# Designing a minibinder against a Myroides DUF4313 protein

The target was a DUF4313 domain-containing protein from Myroides, possibly a single domain of the full protein. Its binding site combined a leucine-bearing helical surface with a neighboring loop, bordered by charged side chains.

Target sequence: MPMKKKLRTLRVDNSEYLYSIGGTYIADTEESIFIMRIFVDKYSKYALFVHFRVLDDYYVGNPLNHGVLLYNTALEKEIVVNLNRPLFIRLALDYGLEQGWRPTKERLELDGLDLLVQHGYQIDKLLKKTYSK

Starting binder, 93 residues: QELLSLDEYKAIYDDFYEIYKKKKEEAGDNPEAKAKVTRLKILLDFFNLYAFEAEEIMEEESSSSSSEEEEEIEELLEELNYIKNKFQSVLNQ

Computed backbone of the complex, before any changes:
């Protein structure tokens, strides 16, 4: 089932952003995509999109929507990653800004798995195995 | 070992950020030094993210509070303390 979109507010210093969470399921590959959409009010056409395409779990759906334990090499411990937590939305915003996203001038789409890897997360258990199954 | 207040951790973040900037300038093009600087940056990012989440919870508590919210804040302060110690450990490597 696709997630309902709700507009929520993210306040960073003197800036205010709006965001919504969405997702979709891909039956052909049994994958799901968690989608973050972040934008400034009145500039939604220039939104930042961060997509997390992962193997769907039969019981819980998208593991990143439910909460999944991932090892982080920078912290040297396992962290529960639930992308609905504000800290992960803030991480995605910061990533987009570092990648040169200009909220009033351009739409940008980024790979969320690249974001996780660049911040030290091991993601191998989120990926489809070579066996069909 | 002792948990500090969120404001005290934020002051520590500011000190760590200045150390990070100095280490980044000193690293130049040296690959080992750059890798260490990259790890320090990731630790600072986590520090900032946990502090951000704690602030979000405290802002909402101004209207009502519960023992569950107080426990969440304490867990975030424990994470900040962990990162403080990890940052110092990486500096000493």

All structures and outcomes described here came from calculation rather than experiment. Each mutant was made from the best design so far, called the parent, and compared with it.

## The loop around target Leu75 and the helix beside it

Y82F removed the hydroxyl from binder Tyr82, a helix 3 residue that lay against target Leu75 and Lys77 and hydrogen-bonded to the Leu75 backbone. The prediction was essentially unchanged, and the parent was kept. Phenylalanine lost the hydrogen bond but touched both residues, suggesting that the hydroxyl contributed little.

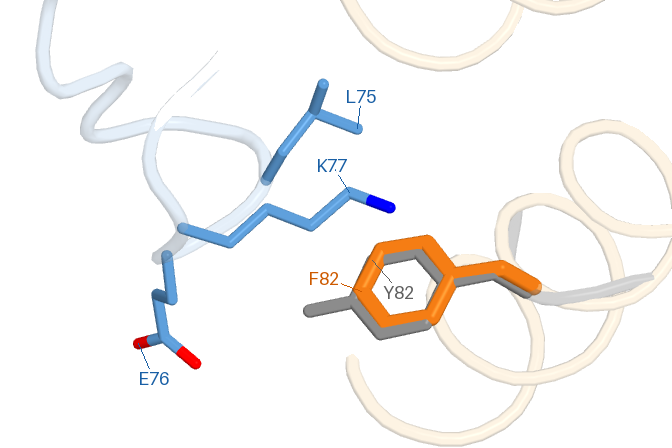
Y82F beside target Leu75, Glu76 and Lys77, with the old side chain gray, the new one orange and target residues blue. Each close-up shows one of several predicted models, with close polar atoms joined by dashes; only those that persist from model to model count as bonds in the text.

R39K and F52E came together on binder helix 2. Arg39 had touched target Ala74 and Glu76, with a backbone hydrogen bond to the first and a salt bridge to the second, while Phe52 had covered target Leu10, Pro86 and Arg90. The result was a large predicted loss. Lys39 only rested on Ala74, and Glu52 traded the ring's packing for a salt bridge to Arg90. Either substitution could have been responsible.

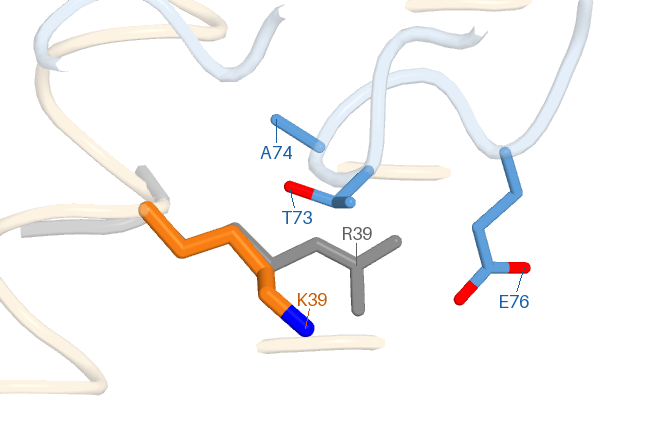
R39K with target Thr73, Ala74 and Glu76.

E79R reversed the charge of binder Glu79, the helix 3 salt-bridge partner of target Lys77. This was computed to be unfavorable. The bridge disappeared and the arginine sat near target Arg85, so repulsion had probably replaced attraction.

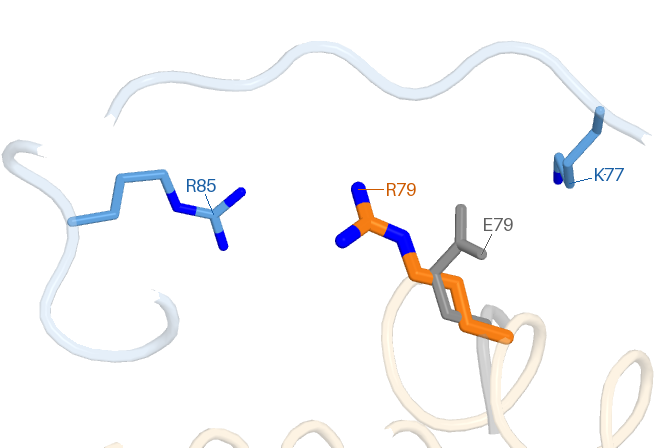
E79R with target Lys77 and Arg85.

Y82G removed the binder side chain that lay across target Leu75 and Lys77. The mutant came out behind in the prediction. Glycine made no lasting contact. Since phenylalanine had been tolerated, the ring's packing seemed to matter, although glycine may also have loosened the helix.

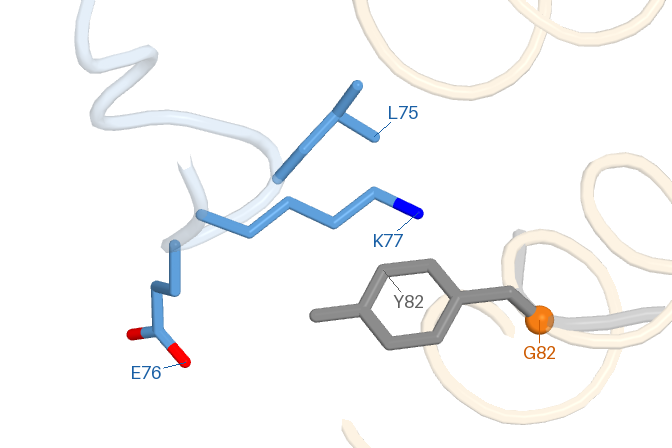
Y82G with target Leu75, Glu76 and Lys77.

Y50F and F52L altered two aromatic residues on binder helix 2: Tyr50, against target Leu87, and Phe52, over target Leu10, Pro86 and Arg90. The pair was expected to hurt binding. Phe50 still met Leu87, but Leu52 only grazed Arg90, making the reduced coverage at position 52 the likelier cause, though it was not tested alone.

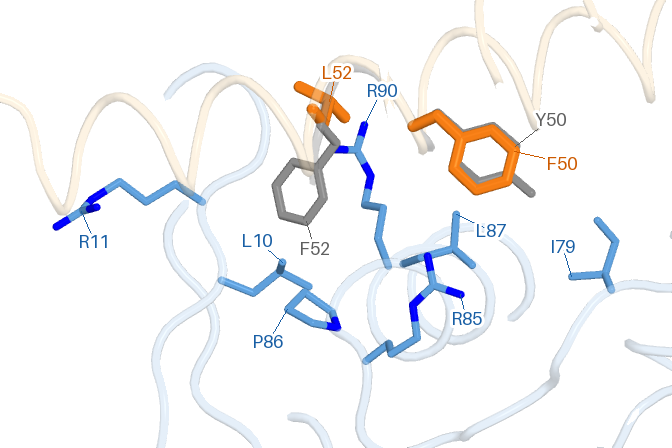
F52L and Y50F with target Leu10, Pro86, Leu87 and Arg90.

R39E put an acid in place of the binder arginine that held target Ala74 and Glu76. A large predicted loss followed. Glu39 found no stable partner, plausibly because it was shorter, could not donate the backbone hydrogen bond and shared the charge of Glu76.

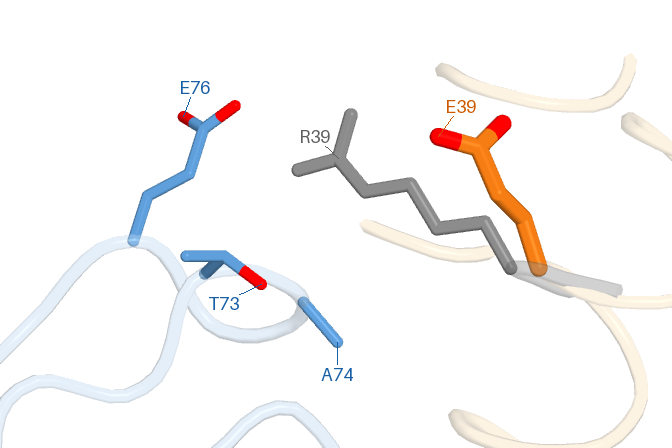
R39E with target Thr73, Ala74 and Glu76.

E53D shortened binder Glu53 on helix 2, which formed a salt bridge with target Arg85, leaned on Leu87 and hydrogen-bonded to its backbone. The mutant came out far behind in the prediction. Aspartate retained the bridge and the packing but not the hydrogen bond, and binder Tyr82 lost its packing against Leu75. Charge alone was apparently insufficient without the reach of glutamate.

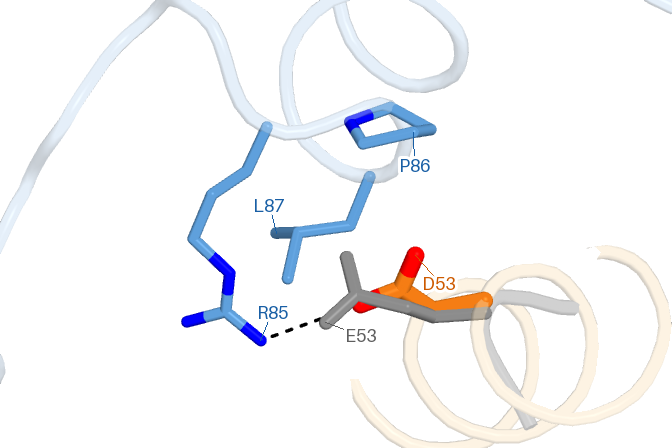
E53D with target Arg85, Pro86 and Leu87.

## The surface spanning target Ala74, Leu91 and His119

I42M and L49I reshaped two nonpolar residues on binder helix 2. Ile42 had touched target Ala74 and His119, and Leu49 had nestled among target Leu87, Arg90 and Leu91. The combination was computed to be strongly unfavorable. The binder could no longer be placed reliably on the target, so no contacts were available to explain the loss or assign it to either substitution.

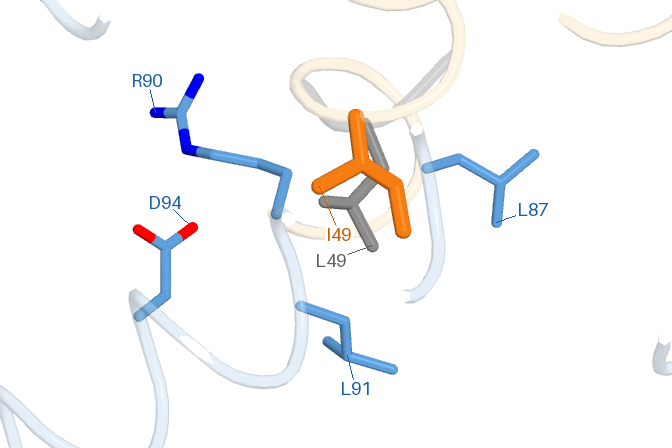
L49I with target Leu87, Arg90, Leu91 and Asp94.

I42N made the binder's contact with target Ala74 and His119 polar, while Y82W enlarged the ring on target Leu75 and Lys77. Together they gave a predicted loss. Asn42 merely brushed Ala74, and Trp82 kept only the packing on Leu75. A poorer fit at either position could have accounted for this.

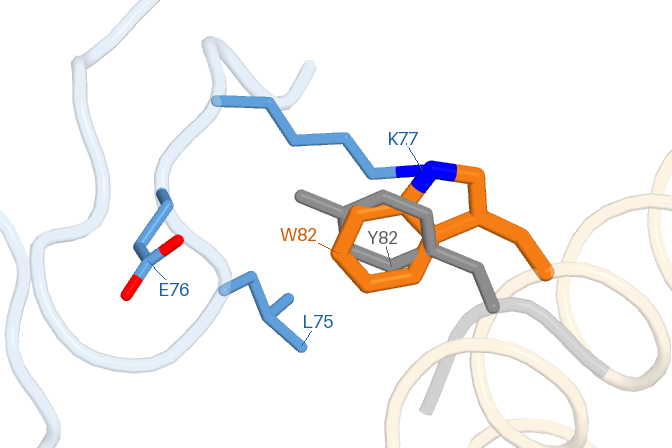
Y82W with target Leu75, Glu76 and Lys77.

L43K introduced a charge on binder helix 2, where Leu43 had lightly touched target Ala74 and Leu75. The mutant came out level in the prediction, leaving the starting design as the parent. Lys43 hydrogen-bonded to the Ala74 backbone, but binder Arg39 lost its own bond there and its bridge to target Glu76. These changes may have canceled out.

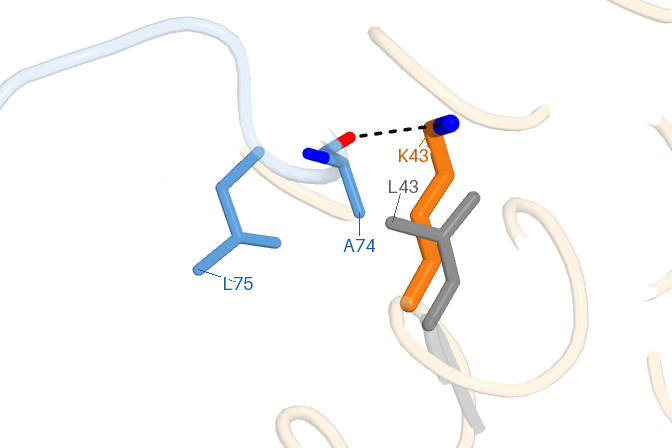
L43K with target Ala74 and Leu75.

D45T replaced binder Asp45 on helix 2, which touched and hydrogen-bonded to target His119 but also lay near the negative target Glu98. The substitution brought a predicted gain, and this mutant became the parent. Thr45 only skimmed target Leu91 and His119, while nearby packing shifted, with binder Leu43 settling on target Leu75 and binder Phe46 reaching His119. Relief of charge repulsion probably outweighed the lost hydrogen bond.

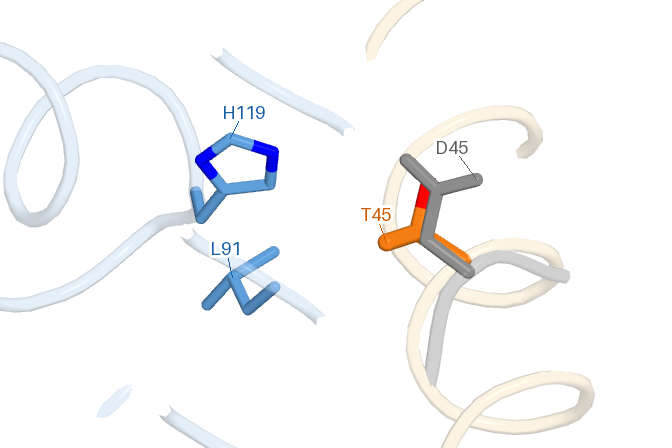
D45T with target Leu91 and His119.

F46I and Y50F were then made on helix 2 of the Thr45 parent. Phe46 had contacted target Leu75, His119 and Tyr121, and Tyr50 had rested on target Leu87. The pair was computed to be favorable, and both substitutions were carried forward. Ile46 touched only Leu75, and Phe50 stayed on Leu87. Elsewhere, binder Leu43 met target Ala74, and two contacts lost with D45T returned: binder Phe52 against target Pro86, and the bond from binder Glu53 to the Leu87 backbone. Smaller side chains may have let the helix seat better, but neither substitution could be credited alone.

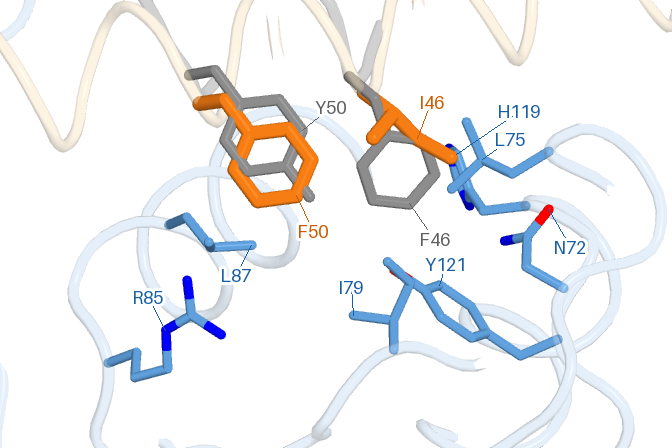
F46I and Y50F with target Leu75, Leu87, His119 and Tyr121.

## The periphery and the target Ala74 to Lys77 segment

E71Q neutralized binder Glu71, a helix 3 residue with no persistent target contact. The effect was computed to be neutral, and the parent stayed. Glutamine likewise found no partner, which probably explained the indifference.

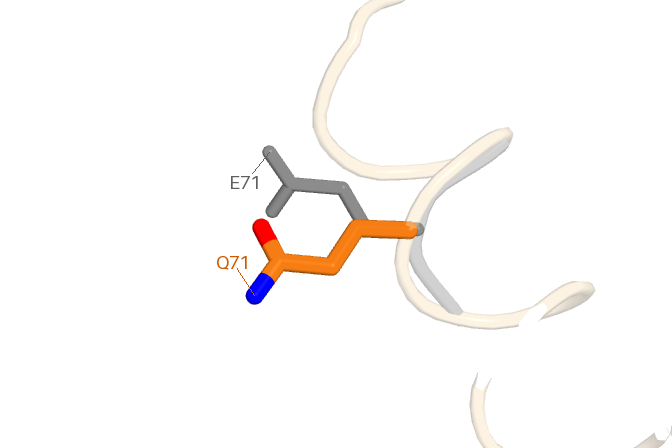
E71Q, with no target residue close enough to draw.

A51V enlarged binder Ala51, which sat on helix 2 without engaging the target, and Y82E replaced the ring on target Leu75 and Lys77 with an acid. This mutant was expected to bind less well. Val51 remained out of contact, while Glu82 formed a salt bridge with Lys77 but abandoned Leu75. As with Y82G, lost ring packing was a likely cause, although valine's poor fit to helices may have contributed.

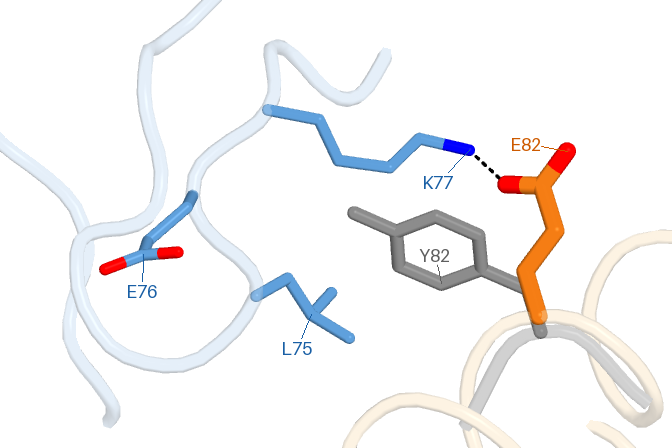
Y82E with target Leu75, Glu76 and Lys77.

S65G trimmed Ser65, a binder loop residue with no regular partner on the target. The prediction showed no appreciable change, and the substitution was not kept. Glycine also stayed clear of the target, and the loop presumably tolerated its flexibility.

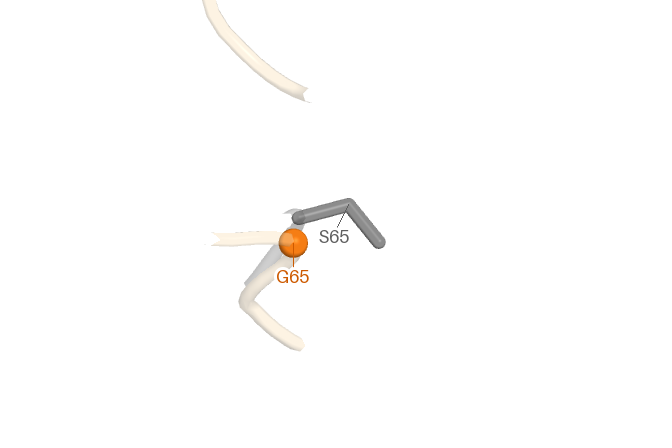
S65G, with no target residue near enough to show.

I42L and Y82F changed the binder residues facing target Ala74 and His119, and target Leu75 and Lys77, respectively. The mutant roughly tied with the parent in the prediction and was not adopted. Both new side chains preserved the packing, and the Tyr82 hydrogen bond again appeared dispensable.

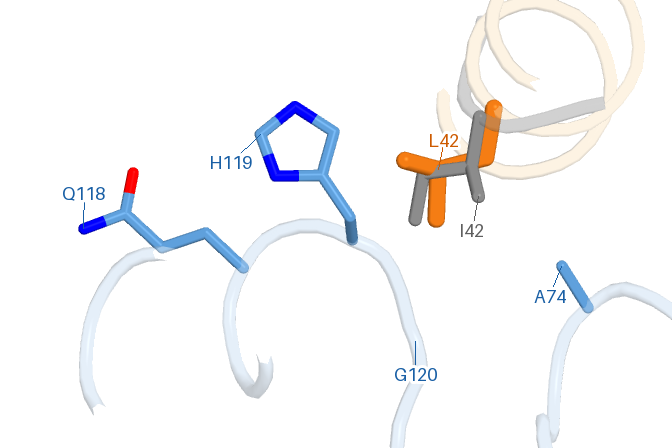
I42L with target Ala74, Gln118, His119 and Gly120.

## The whole interface

The best design carried D45T, F46I and Y50F. It came out far ahead of the starting binder in the prediction, with a confidently modelled interface.

Final sequence: QELLSLDEYKAIYDDFYEIYKKKKEEAGDNPEAKAKVTRLKILLTIFNLFAFEAEEIMEEESSSSSSEEEEEIEELLEELNYIKNKFQSVLNQ

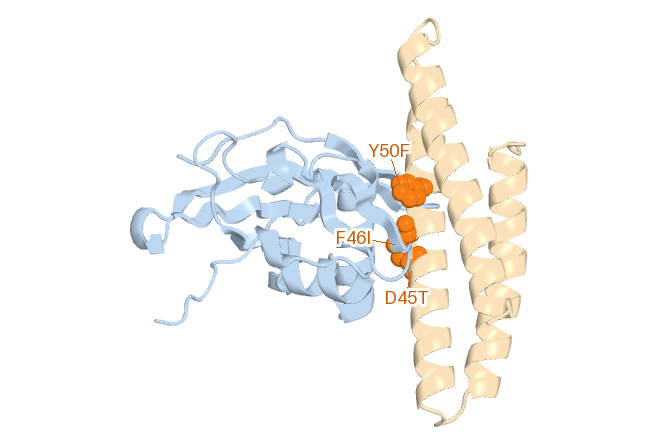
The final complex, with the target pale blue, the binder pale orange and the side chains changed from the start as orange spheres.

The predictions favored a nonpolar face on binder helix 2: isoleucine or leucine at 42 against target Ala74 and His119, Leu43 and Ile46 on target Leu75, and Leu49 and Phe50 on target Leu87. They also favored a ring at binder position 52 over target Leu10, Pro86 and Arg90, tyrosine or phenylalanine at 82 across target Leu75 and Lys77, and uncharged threonine at 45 in place of an acid near target Glu98.

Around this face, the preferred designs had long, complementary charged side chains: binder Arg39 for target Glu76, binder Glu53 for target Arg85 and the Leu87 backbone, and binder Glu79 for target Lys77. Binder Lys86 also paired with Glu76 but was never varied. The predictions argued against reversing the charge at 39 or 79, shortening Glu53, combining Met42 with Ile49, or giving up the rings at 52 and 82, even in exchange for a salt bridge.